A phenylalanine sat in the middle of this site, on a target strand that offered a binder both a nonpolar surface to cover and a backbone edge to pair with. The target was the large polyvalent protein associated domain-containing protein from Nitrosomonas, possibly just one domain of it.

Target sequence: MEKKLSPHAAAAQAIRSELKKLGVKAKVTSERFSMGNAVTVYLEDINPAMMEAIKEITSKYQFGTFRAMEDYYDMNNVIHDIPQVKYVHVSNRPSAAMKDKISQALMATKYPGFDTAQPWEVSELVHNYFRNEQFWKEHLAA

Starting minibinder, 66 residues: MSLKERLFDKLMYIIPLLHNKYELYQPYILRLHRLVAYVFSDGDYERYAYDPDTGEAVEVGPFDDN

Folding the sequences together gives this model.
Amino acid sequence: MEKKLSPHAAAAQAIRSELKKLGVKAKVTSERFSMGNAVTVYLEDINPAMMEAIKEITSKYQFGTFRAMEDYYDMNNVIHDIPQVKYVHVSNRPSAAMKDKISQALMATKYPGFDTAQPWEVSELVHNYFRNEQFWKEHLAA
Amino acid sequence: MSLKERLFDKLMYIIPLLHNKYELYQPYILRLHRLVAYVFSDGDYERYAYDPDTGEAVEVGPFDDN
Repeated sequence: MEKKLSPHAAAAQAIRSELKKLGVKAKVTSERFSMGNAVTVYLEDINPAMMEAIKEITSKYQFGTFRAMEDYYDMNNVIHDIPQVKYVHVSNRPSAAMKDKISQALMATKYPGFDTAQPWEVSELVHNYFRNEQFWKEHLAA
Repeated sequence: MSLKERLFDKLMYIIPLLHNKYELYQPYILRLHRLVAYVFSDGDYERYAYDPDTGEAVEVGPFDDN
């Protein structure tokens, strides 16, 4: 490449590279705006243990955090030899097929209140169990 | 640090915090984050999507979905 990548592009590519080493192909975006930059990682159907590993990796690429009590962004994680950005977001969501699988498992175990739950309550339960490691081991391991 | 920058940082912190309990709302939080970033930049904004297989970068808008 004739020119160096921008910080947000370099961070996005570094994150992609690390996740590929874990066997994870992620959709990634990056952005630059006047007050900062960001990288967002979009994942689907990743189990809770792998999500923990992914978050440990991606967190290296955010150089700071907002200090709510002091009302400023604190650059408390600067690592000079890797590309970093102001904000890193990681999203992991169940696919339609995974939502169905979780719903069927909840129905089969006769989860209390599932048969009378409103659509938004069912959606919340599905998302809650999507993040549950024990539920994955018992019902989603295949 | 300017007042605008402090407000921006506060909004960028508060938005995901308010909805952190409920993963269901995170796509809307991410879109709101981009909206705030876009508006505070007065149009001085760029965003790229990266192909999961090849890494090819394509410029996208602040509100385009991946």

All structures and binding changes described here were computed predictions, not experimental observations.

That phenylalanine, target F33, was surrounded by binder F8 from the first helix, A37 and S41 from the second, and Y45 from a loop. The binder's first strand paired with target V28, S30 and R32. Each round made swaps in the template, the best binder so far, and was judged against it.

Round 1 tried Y45W and P52T, giving a predicted loss. At loop position 45, tryptophan still lay against target E31 and F33 but lacked tyrosine's hydrogen bond to E31. Threonine kept the backbone bond to target R16 while trading proline's contacts with A26 and K27 for K25. Either change could have been responsible.

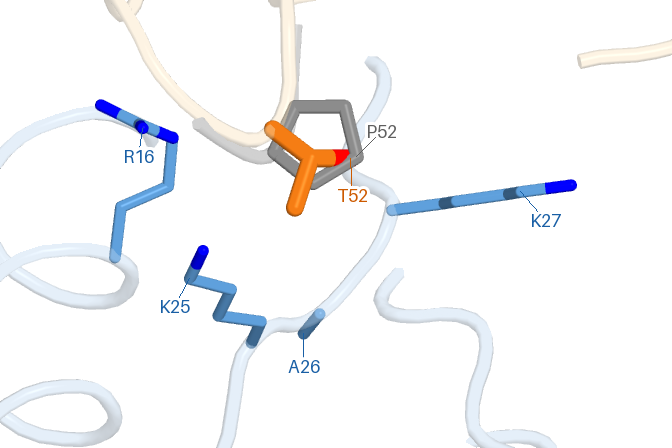
Binder P52T beside target R16, K25, A26 and K27, with the old side chain gray, the new one orange and target residues blue. Dashes in these pictures mark polar contacts in a single prediction; a bond that most other predictions lack is treated as absent in the text.

In round 2, L24K and Y48T brought a predicted gain, and both entered the template. The loop leucine had rested on target S123 and H127. Lysine kept the H127 contact, formed a salt bridge with target E124 and hydrogen-bonded to S123, while its backbone bonded to R93. Threonine preserved strand pairing with target S30 but gave up H8. The lysine's polar partners seemed the likelier explanation.

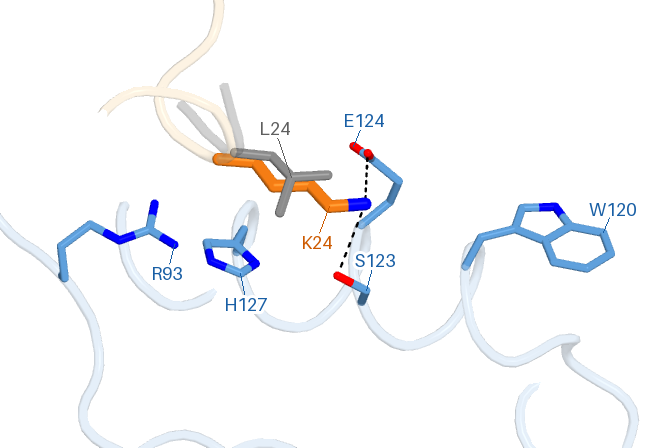
Binder L24K among target R93, S123, E124 and H127.

E46I and T48S, in round 3, left predicted binding about level and were not kept. Both strand positions still paired with the target backbone, at R32 and S30. Isoleucine lost glutamate's salt bridge to R32 but still leaned on that residue, suggesting that the charge was dispensable.

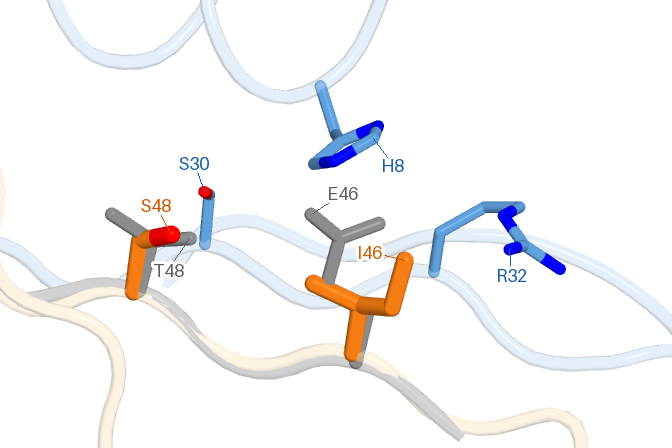
Binder E46I and T48S opposite target H8, S30 and R32.

Round 4 combined E23W with E46K for a predicted loss. The loop tryptophan spread over target P94, H127, F130 and R131, but the salt bridge to R131 and the backbone bond to R93 disappeared. Binder K46 retained only backbone pairing with target R32, whose positive charge may have repelled it.

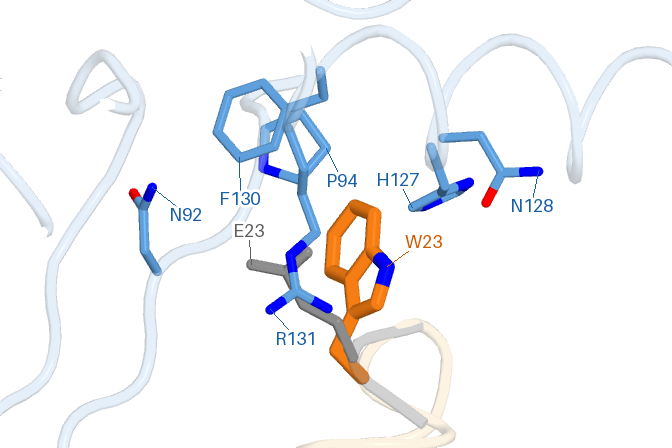
Binder E23W near target P94, H127, F130 and R131.

With L30N and D51E, round 5 produced a predicted loss. Leucine on the second helix had nestled against target T40, Y42 and H89, whereas polar asparagine only grazed Y42 and S91. Binder position 51 also lost its backbone bond to target R16, so the missing nonpolar contact could not take sole blame.

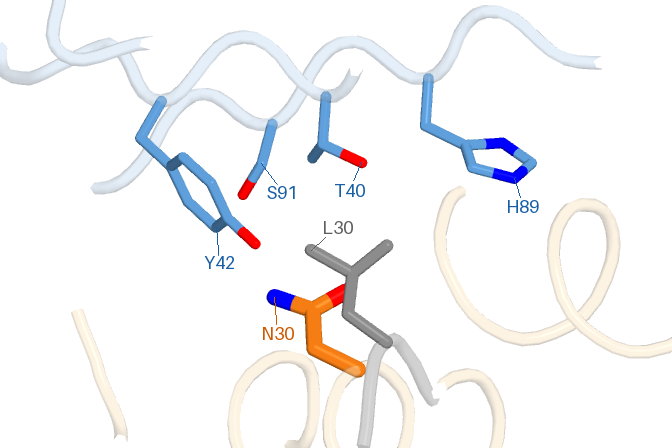
Binder L30N facing target T40, Y42, H89 and S91.

Round 6 introduced A37G and Y50L, and a loss was predicted. Glycine removed the methyl group resting on target F33, and it generally destabilizes helices. On the strand, leucine kept the pairing with target V28 and reached R16, but surrendered tyrosine's contacts with A9, T29 and S30, including the S30 hydrogen bond.

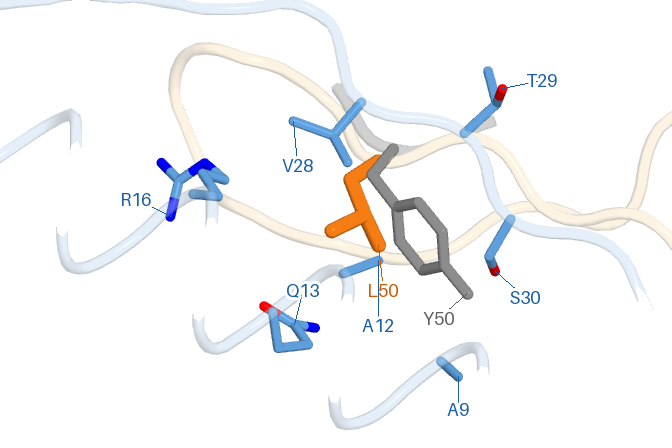
Binder Y50L between target A9, A12, Q13, R16 and V28 to S30.

H19Y and K24L led to a predicted loss in round 7. Tyrosine on the first helix added hydrogen bonds to the target backbone at V90 and S91. The return to leucine, however, removed the bonds to target E124, S123 and R93, supporting the inference that lysine had helped in round 2.

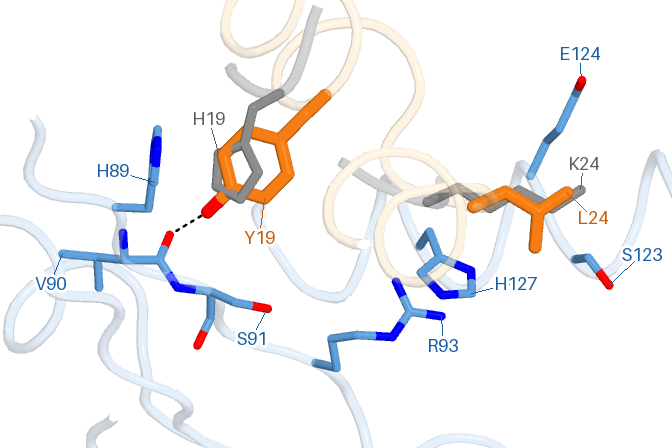
Binder K24L and H19Y with target V90, S91, R93, S123, E124 and H127.

Round 8 paired R34L with N66P, at a predicted loss. Leucine on the second helix could not replace arginine's hydrogen bond to target Y42. Proline at the binder's C terminus still met Y42, but lost contact with target K27 and T29, along with the backbone bond to K27.

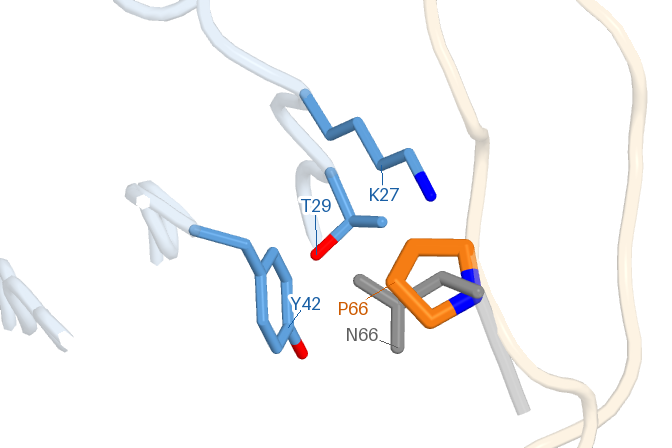
Binder N66P beside target K27, T29 and Y42.

In round 9, D9Q and N66I yielded a predicted gain and joined the template. Glutamine on the first helix stayed against target F66 but lost the salt bridge to K86. Isoleucine kept the same target partners as asparagine: K27, T29 and Y42. A more hydrophobic side chain may have suited them, but the contacts did not clearly explain the gain.

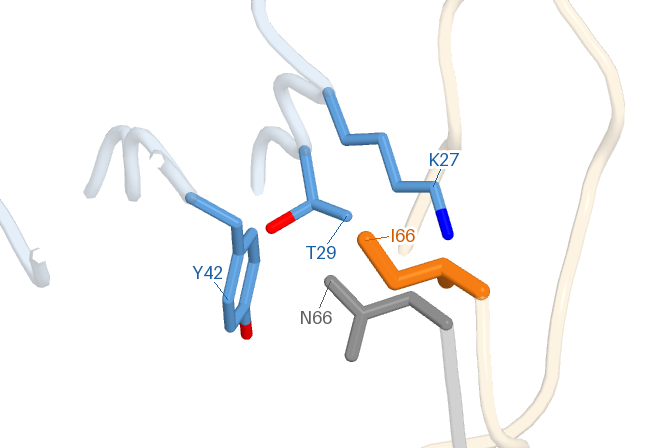
Binder N66I beside target K27, T29 and Y42.

Round 10 made the neighboring swaps E46N and R47E, and the result was a predicted loss. Asparagine held target R32 through the backbone alone. Glutamate at 47 gave up arginine's hydrogen bond to target Y42 and placed a negative charge near target E31, a probable source of repulsion.

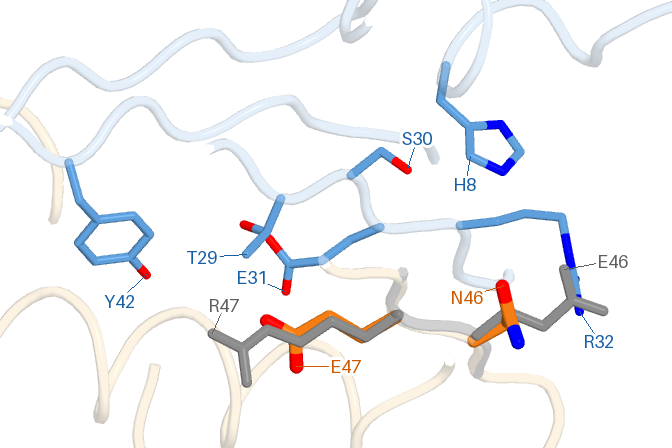
Binder E46N and R47E with target E31, R32 and Y42.

K10F and S41V caused a large predicted loss in round 11. Phenylalanine only brushed target F66, where lysine had made firmer contact. Serine on the second helix had hydrogen-bonded to both the backbone and side chain of target S34. Valine remained against F33 and S34 but had no hydroxyl to make those bonds.

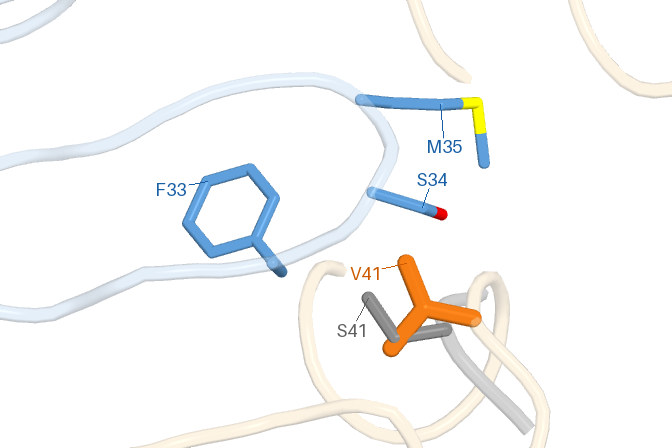
Binder S41V next to target F33, S34 and M35.

Round 12 tested S41G and P52F, returning a predicted loss. Glycine forfeited the bonds to target S34 and the contact with F33. The new loop phenylalanine reached widely, including to target L19, K20 and V24, while binder D53 lost its salt bridge to target K25. The broader nonpolar contact apparently did not compensate.

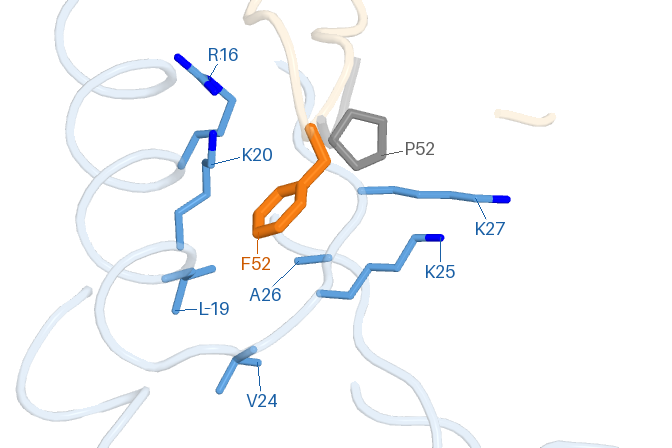
Binder P52F near target R16, L19, K20 and V24 to K27.

For Y45Q and Y50M, in round 13, the predicted loss was large. Glutamine kept a hydrogen bond to target E31 but no longer covered E31 and F33. Methionine, like leucine earlier, left target A9, T29 and S30. At both positions, tyrosine's combination of a flat ring and a hydroxyl seemed hard to replace.

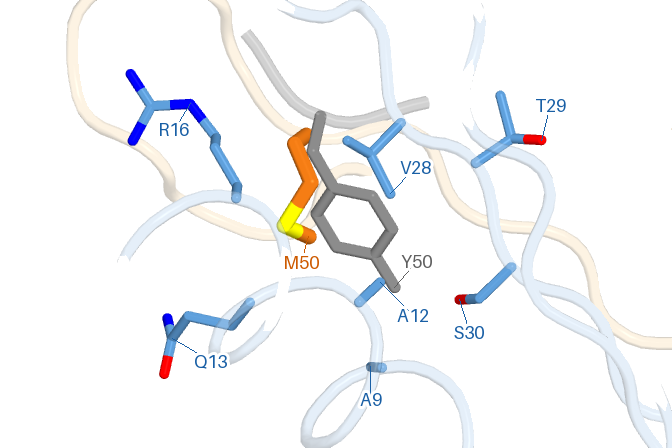
Binder Y50M between target A9, A12, Q13, R16 and V28 to S30.

Round 14 brought E5D and E23Q, with essentially no predicted change, so the template stood. The shorter aspartate drew away from target M35. Glutamine lost the salt bridge to target R131 but bonded to the N92 backbone and, unlike tryptophan, preserved the backbone bond to R93. A neutral polar residue appeared adequate here.

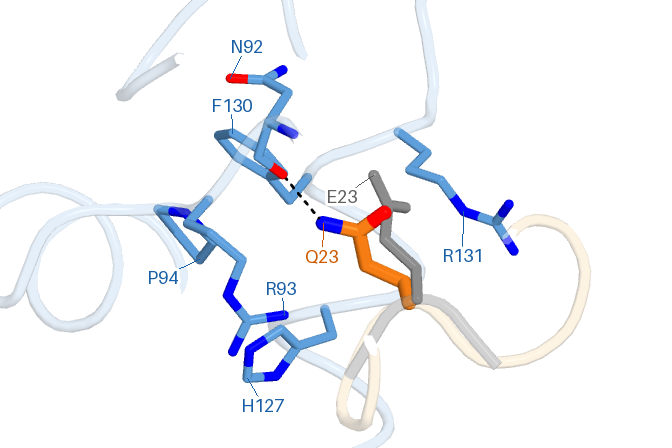
Binder E23Q near target N92, R93, H127 and R131.

In round 15, Q26L and R34Q gave a large predicted loss. Both removed hydrogen bonds from the second helix: leucine touched target S91 without bonding, and glutamine scarcely reached target Y42. Binder E23 and K24 also lost their backbone bonds to target R93, suggesting that the disturbance spread into the loop.

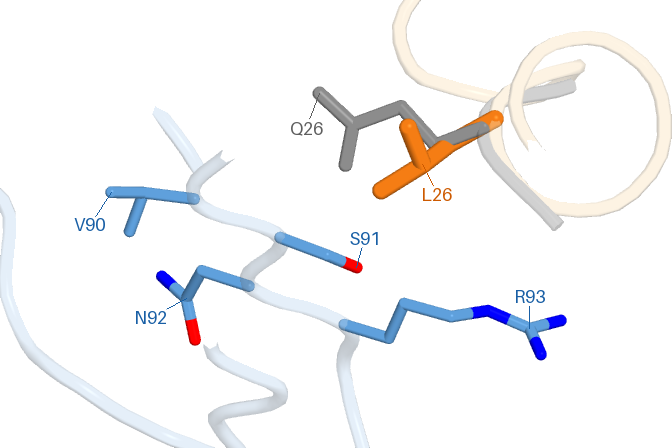
Binder Q26L along target V90, S91, N92 and R93.

H33R and T48Y made little predicted difference in round 16, and neither was adopted. Arginine on the second helix turned histidine's hydrogen bond with target E31 into a salt bridge and bonded to target H89, while tyrosine regained target H8. Contacts lost elsewhere, including those with target Y87 and T40, may have offset these additions.

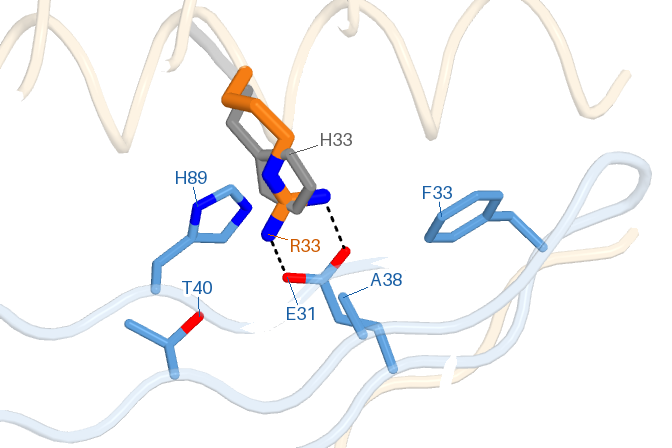
Binder H33R among target E31, F33, T40 and H89.

Round 17 joined S41L to G55E, and a large loss was predicted. Leucine touched target F33 but, like valine and glycine, made no bond to S34. On the binder's second strand, glutamate gained a salt bridge to target K20 and lost the backbone bond to Q13. Every replacement of binder S41 had accompanied a loss, though none was tested alone.

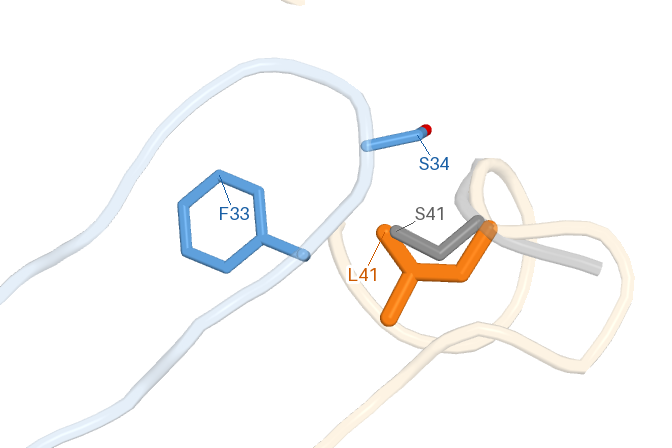
Binder S41L next to target F33 and S34.

K24Y and H33D, in round 18, carried a large predicted loss. Tyrosine lay over target S123, E124 and H127 without any of lysine's polar bonds. Aspartate bonded to target H89 but lost histidine's bond to E31. Both swaps thus deprived a target glutamate of a bonding partner, a plausible cause.

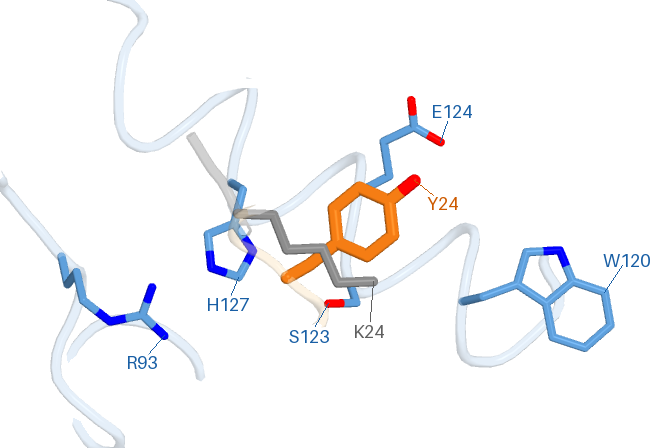
Binder K24Y among target R93, S123, E124 and H127.

Round 19 applied Q9D and P16E for a predicted gain, and both were kept. Aspartate restored the salt bridge to target K86. Glutamate at 16 had no lasting target contact, but replacing a proline may have steadied the first helix. Because gains had accompanied both removing and restoring binder D9, its salt bridge could not be given the credit.

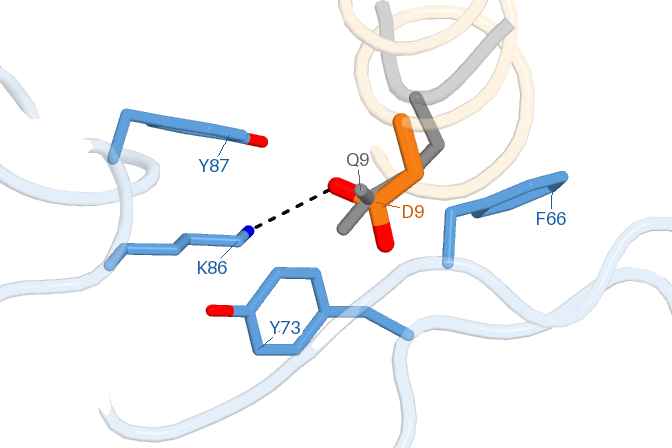
Binder Q9D near target F66, Y73, K86 and Y87.

This template was the best design overall, with a large predicted gain over the start and a confidently modelled interface. It carried P16E, L24K, Y48T and N66I.

Final sequence: MSLKERLFDKLMYIIELLHNKYEKYQPYILRLHRLVAYVFSDGDYERTAYDPDTGEAVEVGPFDDI

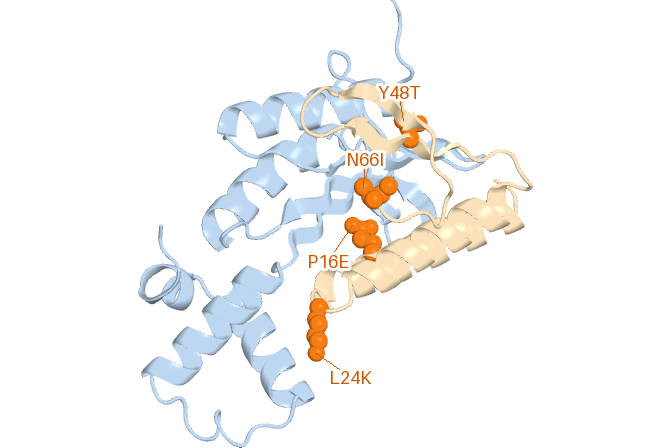
The whole final complex, with the target pale blue, the binder pale orange and side chains that differ from the start as orange spheres.

Since swaps always came in pairs, the lessons for single positions remained inferences. The predictions favored a binder strand paired with target V28, S30 and R32, with tyrosine at binder position 50. Around target F33 they favored binder A37 and Y45, beside the untested F8, and a small hydroxyl-bearing S41 to bond with target S34. The second helix did best with nonpolar L30 against target T40 and H89, and with Q26 and R34 hydrogen-bonding to target S91 and Y42. Further out, the preferred design had lysine at 24 facing target E124, isoleucine at 66, and glutamate instead of proline at 16.

Binder position 48 appeared tolerant, and the negative charges at 23 and 46 seemed optional. The predictions argued against replacing the tyrosines at 45 and 50, placing acidic side chains near target E31 or a basic one near target R32, and trading the polar bonds of binder K24, R34 or S41 for nonpolar contact.